Fitting a helical minibinder to MJ1205

The binding site on MJ1205, a UPF0058 protein from Methanococcales, poses a problem of mixed chemistry. Its helices display aliphatic and aromatic side chains among lysines, glutamates and serines. A binder must cover the greasy surface while leaving the polar groups either a partner or access to water.

The target sequence is: MHKDELIQLHQLLIYLRKYIEKKYNCDNNEFKEYDELNIYPHHIHRTKAEHIYTIFLLSSIIAKILSDNGKIPRSVSNLLRVSGEKIKKEIQRKRCKIKNTNT

The starting minibinder, 92 residues long, is: QEDTKEVIKIYNRAAKLLIKFFKSMAKKFEEEDKEIAKALMIFLRALVKIFREVVKELVEEGEEEEEEEEEEEEEEEEELEEELEELLEELQ

Predicted complex (target, then binder):
């Protein structure tokens, strides 16, 4: 999936967040972890993996709200979080392979 | 306010993006953990339902001429839901 498609999907999930917040009368604190990530859709220096992680984080929070309201199983939110952490771990592993040493 | 038809076009594109992404991720994780793949597809189905609700509410607010597009949109959504159900069964 191309990065521009991931960016469009990220924008879409932000729109969904607003709809869900209104429909289920959610507090803005539900999305605090996402808000603190402070990743904009147009961050061209971010890798595909970083954008995918952001999508999983947003998705896990949305899934939590849906499960709290009986729409999907609670395990879906947990497994989305696990999936996101696996992607984050891959990002960290790749950075460790590229050592920056000043001399 | 005026672009109910624009929102419906965005919905159709959005549904295709959601399906493309979560199907790809489900395939990625299927070999490692089928429970993750199942969760991704269950979430995808829930998201598609929510977007259908959004479109329905917007169409009801703005009554513009959408006879032919509405029929095609419903047919596309049914195809997507059938594909999702098949994928979920395959993962069980």
């Amino acid at each position: 999936m191309h990065k521009d498609e991931l960016i469009q999907l990220h924008q879409l999930l932000i729109y969904l967040r607003k709809y869900i917040e209104k429909k289920y009368n959610c507090d803005n604190n539900e999305f605090k972890e996402y808000d603190e990530l402070n990743i904009y859709p147009h961050h061209i220096h971010r890798t595909k993996a970083e954008h995918i992680y952001t999508i999983f984080l947003l998705s896990s929070i949305i899934a939590k709200i849906l499960s709290d309201n009986g729409k999907i199983p609670r395990s879906v939110s947990n497994l989305l979080r696990v999936s996101g952490e696996k992607i984050k771990k891959e990002i960290q592993r790749k950075r460790c392979k590229i050592k920056n040493t000043n001399t | 306010q005026e672009d109910t038809k624009e929102v419906i076009k965005i919905y159709n594109r959005a549904a295709k993006l959601l399906i493309k992404f979560f199907k790809s991720m489900a395939k990625k994780f299927e070999e490692e953990d089928k429970e993750i793949a199942k969760a991704l597809m269950i979430f995808l189905r829930a998201l598609v339902k929510i977007f259908r609700e959004v479109v329905k509410e917007l169409v009801e607010e703005g009554e513009e001429e959408e006879e032919e597009e509405e029929e095609e949109e419903e047919e596309e959504e049914e195809e997507l839901e059938e594909e999702l159900e098949e994928l979920l069964e395959e993962l069980q």

All structures and changes in binding described here are computational predictions, unconfirmed by measurement. Each trial makes several changes to the template, meaning the best design so far, and is judged against it. Changes always refer to binder residues.

In trial 1, predicted binding deteriorates after A14M+K28H+L40W+I50M. Binder residue 28 trades its salt bridge with target E90 for a hydrogen bond and packing. W40 adds a hydrogen bond to target S83, while M50 leaves target L66 for L16 and I20. The binder's F21 also loses target I52, so the new contacts may come at the expense of the existing fit.

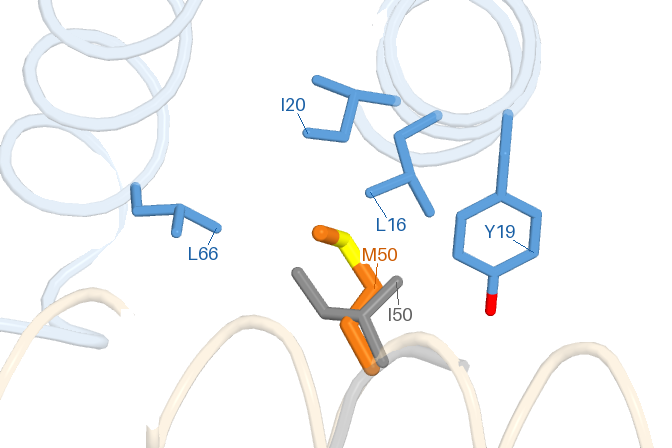
I50M beside target L16, Y19, I20 and L66, with the old side chain gray, the new one orange and target residues blue. In every panel, a dashed line is a polar contact in that particular model; only those that persist from model to model count as bonds in the text.

Trial 2 makes R13N+K28Q+L40Y+L80N: modelled binding deteriorates sharply versus the template. The first two changes remove a hydrogen bond to target Q8 and the salt bridge to target E90. Y40 gains a hydrogen bond to target S83, apparently too little to compensate. Binder position 80, in the third helix, has no steady target contact before or after.

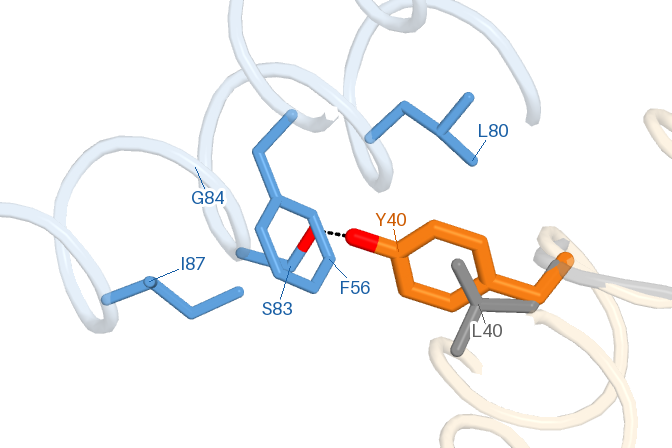
L40Y among target F56, L80, S83 and I87.

In trial 3, there is reason to expect that A14M+L18G+F21Y+I36Y makes binding much weaker. The variant cannot be placed reliably on the target. In the template, F21 occupies a hydrophobic pocket of target M1, L6, L9, I52, I55 and F56, while L18 covers target L9 and L12. Tyrosine would bring a hydroxyl into that pocket, and glycine would remove packing and loosen the binder's first helix.

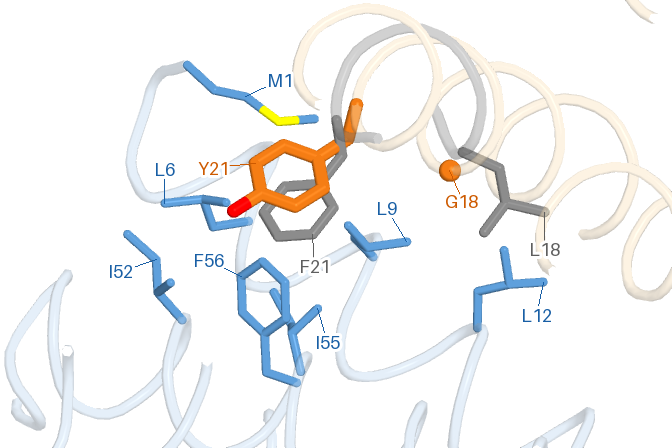
F21Y+L18G with target M1, L6, L9, L12, I52, I55 and F56.

The R13L+L17I+F21W+E35D variant of trial 4 is predicted to bind far less well than the template. W21 stays in the pocket but loses target I55, suggesting that the larger ring fits differently. L13 gives up the hydrogen bond to target Q8, I17 loses target E5, and the salt bridge to target E90 disappears.

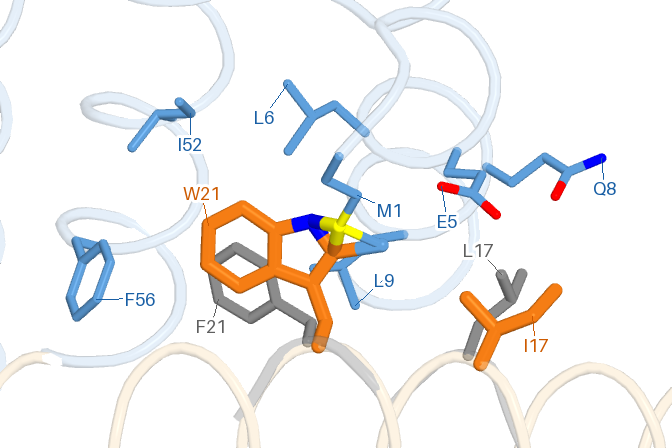
F21W+L17I near target M1, E5, Q8, I52 and F56.

In trial 5, computed binding falls steeply after F21S+E32P+L40K, and no dependable bound arrangement emerges. Serine would leave the pocket around binder position 21 largely empty. Proline removes the carboxylate that pairs with target K86 and may distort the helix, while lysine brings charge toward target F56 and L80.

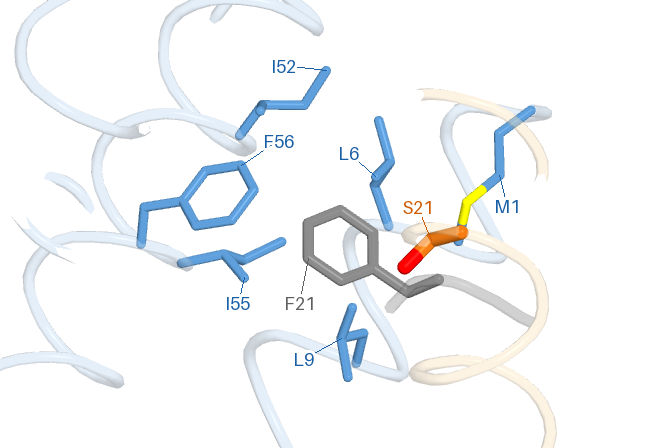
F21S amid target M1, L6, L9, I52, I55 and F56.

Trial 6 makes F22V+E35K+A39M+E57K: predicted binding is far poorer than the template's, and the geometry of the complex is uncertain. The template's small A39 rests against target V76 and L79, where methionine may not fit. Its E57 hydrogen-bonds to target Y19, and both new lysines could meet repulsion from the target's own lysines.

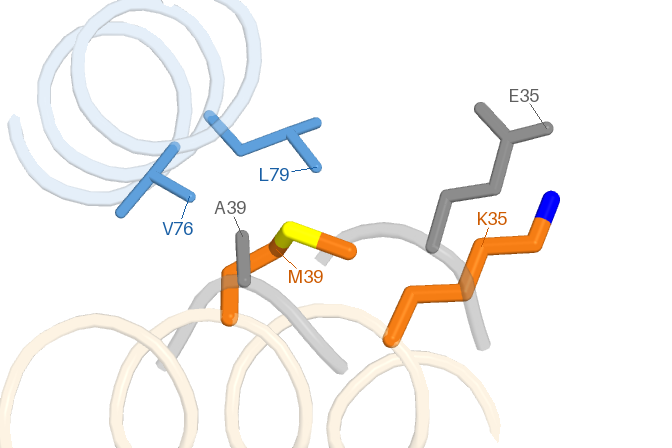
A39M+E35K beside target V76 and L79.

In trial 7, A14V+F21V+E32D+A46Y is expected to weaken binding greatly. With no trustworthy placement of the variant, only the old contacts offer clues. Valine is probably too short to fill the space that the binder's F21 occupies, and tyrosine adds considerable bulk where A46 just grazes target L66 and I72.

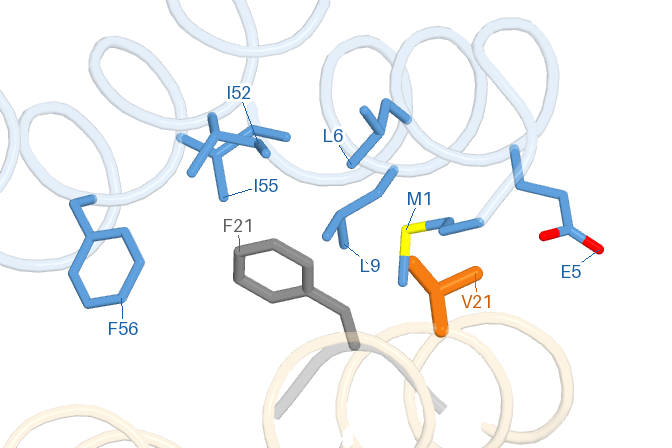
F21V with target M1, L6, L9, I52, I55 and F56.

The L17F+M25K+E32M+E57A variant of trial 8 falls far short of the template in modelled binding, and its position on the target is unresolved. M25K puts a charge where methionine lies against target F56. E32M and E57A remove polar partners of target K86 and Y19, and F17 may crowd target E5 and Q8.

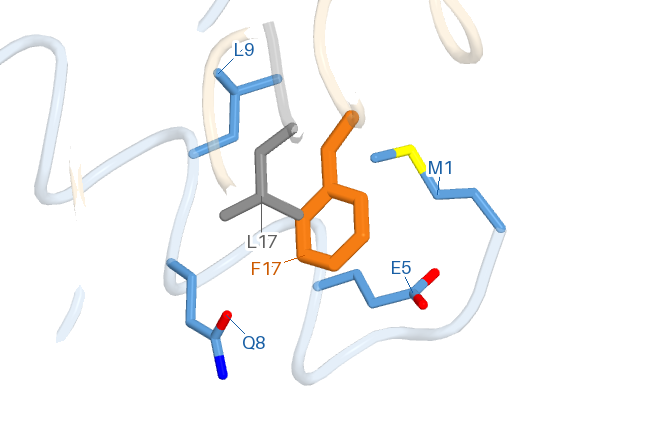
L17F beside target M1, E5, Q8 and L9.

In trial 9, predicted binding deteriorates greatly after L18T+F21M+F43K, leaving no clear binding mode. The template's F43 extends from the second helix into another pocket, formed by target S59, I62, A63 and L80. Burying lysine there would be costly without a countercharge, and the other changes probably weaken the first helix's hydrophobic contacts at the same time.

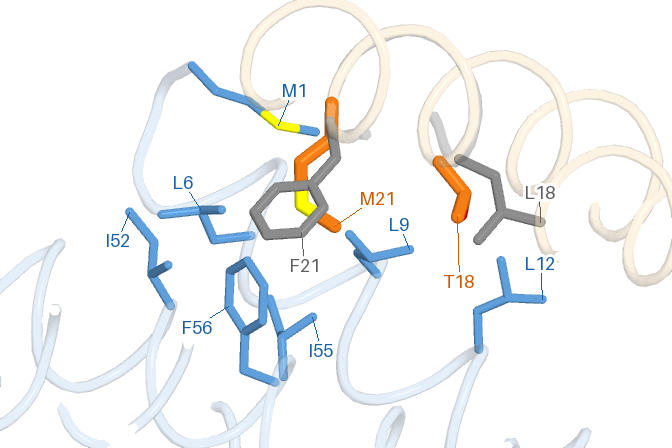
F21M+L18T, laid onto the template's pose, near target L6, L9, L12 and F56.

Trial 10 makes L18V+M25W+L40F+F43K: computed binding drops far below the template's. Again the complex cannot be modelled with confidence. Larger aromatic groups at binder positions 25 and 40 might compete for space beside target F56, and they do not rescue a design with a shortened residue 18 and a charged residue 43.

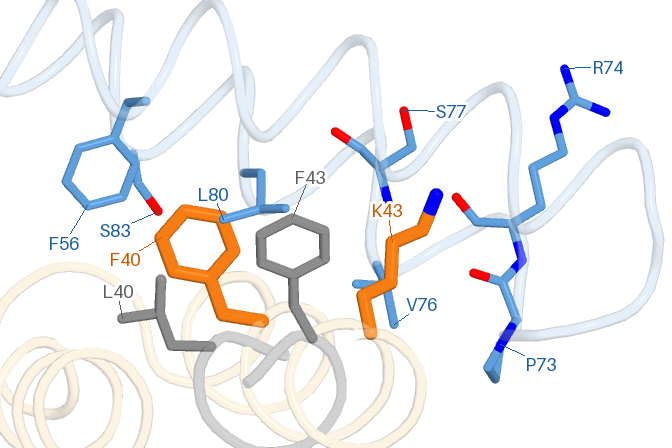
F43K+L40F, laid onto the template's pose, near target F56, V76, L80 and S83.

In trial 11, there is reason to expect that Y11L+L17I+I50V makes binding stronger. L11 meets target Y15, whereas the tyrosine it replaces has no steady partner. I17 keeps target E5 and Q8 and adds M1, and V50 keeps target Y19 while exchanging L66 for I20. Better aliphatic packing plausibly outweighs the lost hydrogen bonds to target Q8 and Y19, although no single change can be credited. L17I also appears in trial 4, in different company and with the opposite outcome. All three changes enter the template.

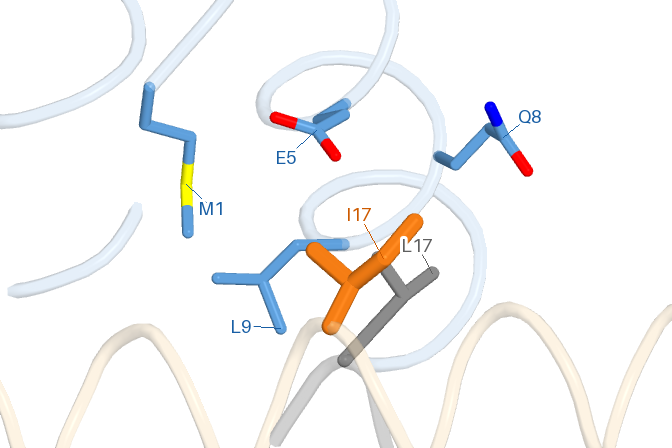
L17I beside target M1, E5, Q8 and L9.

The A15M+L47I+V54A+E61K variant of trial 12 is predicted to outperform this new template in binding. M15 and I47 turn marginal contacts with target L12 and L16, respectively, into steady packing. A54 still touches target Y15 and Y19, and its smaller size may let the helix settle, since binder V50 and F51 now reach target L66 and L16. K61 lies close to the like charge of target K22 and may simply be tolerated. All four changes are carried forward.

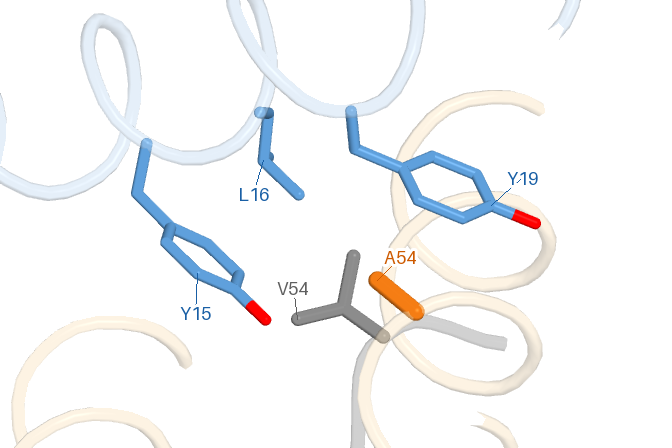
V54A beside target Y15, L16 and Y19.

In trial 13, modelled binding worsens sharply after I17V+K28T+A39V+F43W. V17 loses target Q8, and T28 cannot keep the salt bridge to target E90. W43 retains its pocket contacts and adds target V76, which the enlarged V39 also touches. Crowding there could explain why binder F29 and I36 lose target S83 and K86, respectively.

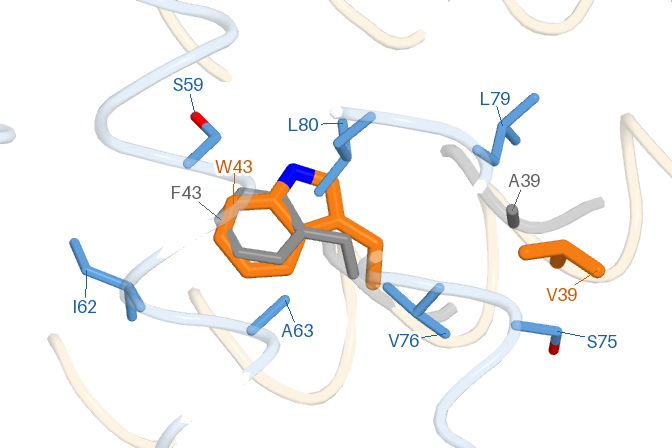
F43W+A39V among target S59, I62, A63, V76, L79 and L80.

Trial 14 makes F29N+E35W+L40E: predicted binding holds about steady versus the template. N29 abandons the ring's contacts with target S83, K86 and I87, and W35, like the glutamate before it, only brushes target L79. L40 makes little contact in this template, and E40 gains a hydrogen bond to target S83. That bond may offset the losses, which include the salt bridge to target E90, or the lost contacts may matter little. The template is retained.

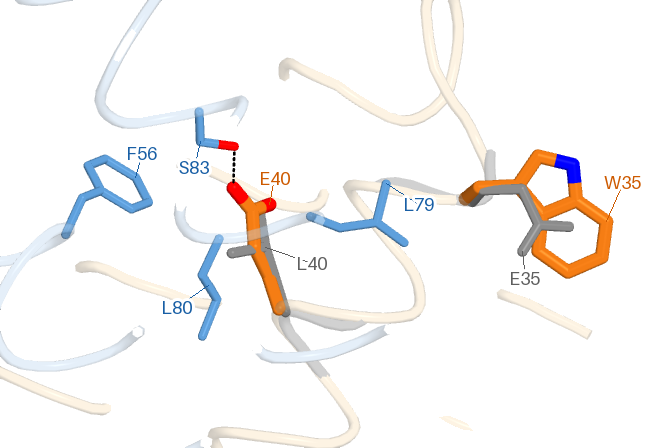
L40E+E35W near target F56, L79, L80 and S83.

In trial 15, A14G+I17D+A39P is expected to make binding much weaker. D17 replaces packing against target M1, E5 and Q8 with a negative charge near that same E5. G14 keeps only a faint touch on target L9 and L12. P39 still meets target V76 and L79, but proline and glycine both tend to destabilize helices.

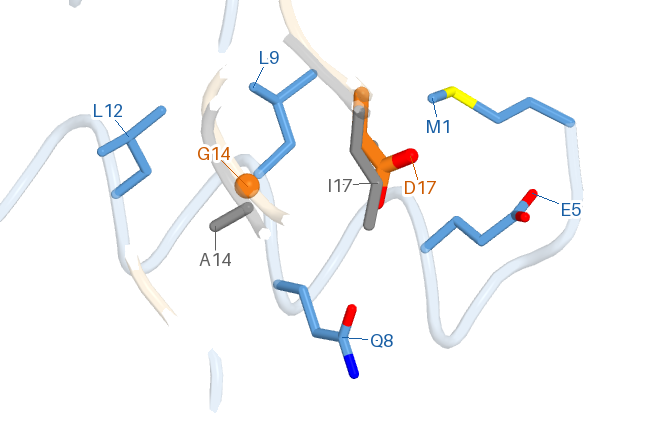
I17D+A14G with target M1, E5, Q8, L9 and L12.

The R13F+D33T+E35K variant of trial 16 underperforms the template by a wide margin in computed binding. F13 lies against target Q8, T33 in the loop loses a glancing contact with target K86, and K35 stays at the fringe of target L79. Binder I17 loses target M1. These modest shifts do not explain so large a decline.

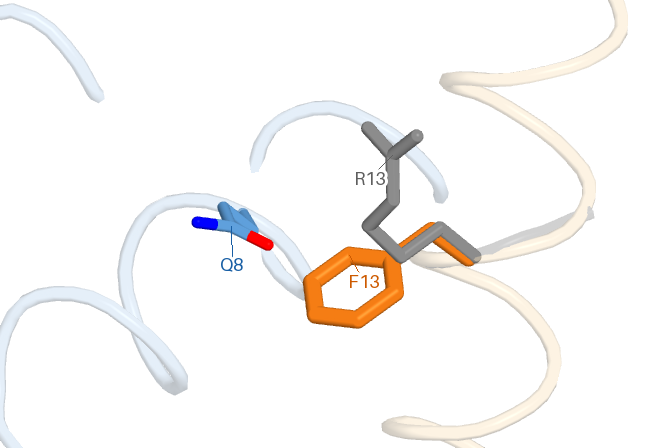
R13F beside target Q8.

In trial 17, the prediction for R13T+F21M+F29Q is severely impaired binding. T13 and Q29 have no steady partners. M21 keeps target M1 and L9 but turns toward E5 and Q8, leaving L6, I52, I55 and F56. Since trial 14 tolerates losing the ring at binder position 29, the vacated pocket is a likelier cause, though R13T may contribute.

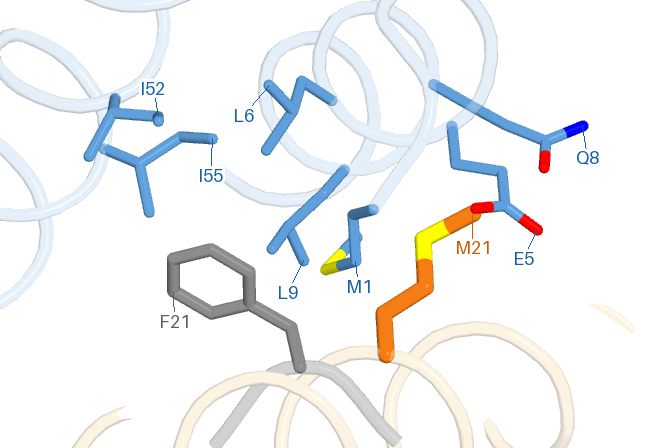
F21M with target M1, E5, L6, Q8, L9, I52 and I55.

The best design overall comes from trial 12 and carries Y11L+A15M+L17I+L47I+I50V+V54A+E61K. It is predicted to bind better than the starting design, with a confidently modelled interface.

Its sequence is: QEDTKEVIKILNRAMKILIKFFKSMAKKFEEEDKEIAKALMIFLRAIVKVFREAVKELVEKGEEEEEEEEEEEEEEEEELEEELEELLEELQ

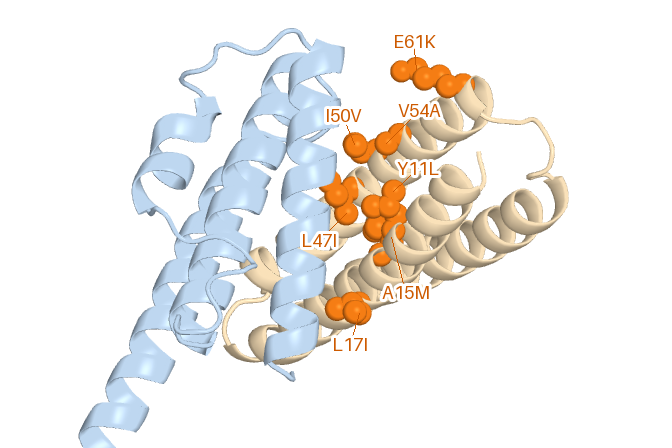
The whole final complex, with the target pale blue, the binder pale orange and side chains that differ from the start as orange spheres.

For this target, the predictions favor a binder with two phenylalanine anchors: F21 in the pocket around target L6, L9, I52 and F56, and F43 against target S59, I62, A63 and L80. Binder L18 supports them by covering target L9 and L12. Every variant altering one of these three fares much worse, although each also carries other changes. The same is true of the binder's small A39 and of R13, whose role the contacts leave unclear.

Around the anchors, the predictions favor nonpolar side chains of modest size. On the binder's first helix, L11, M15 and I17 meet target Y15, L12 and M1, respectively. On the second, I47, V50 and A54 cover the patch around target L16 and Y19. Binder positions 29 and 40 can accept polar residues in at least one combination. What the predictions suggest avoiding is resizing the anchors or making them polar, placing an acid beside target E5, and putting glycine or proline into the contacting helices.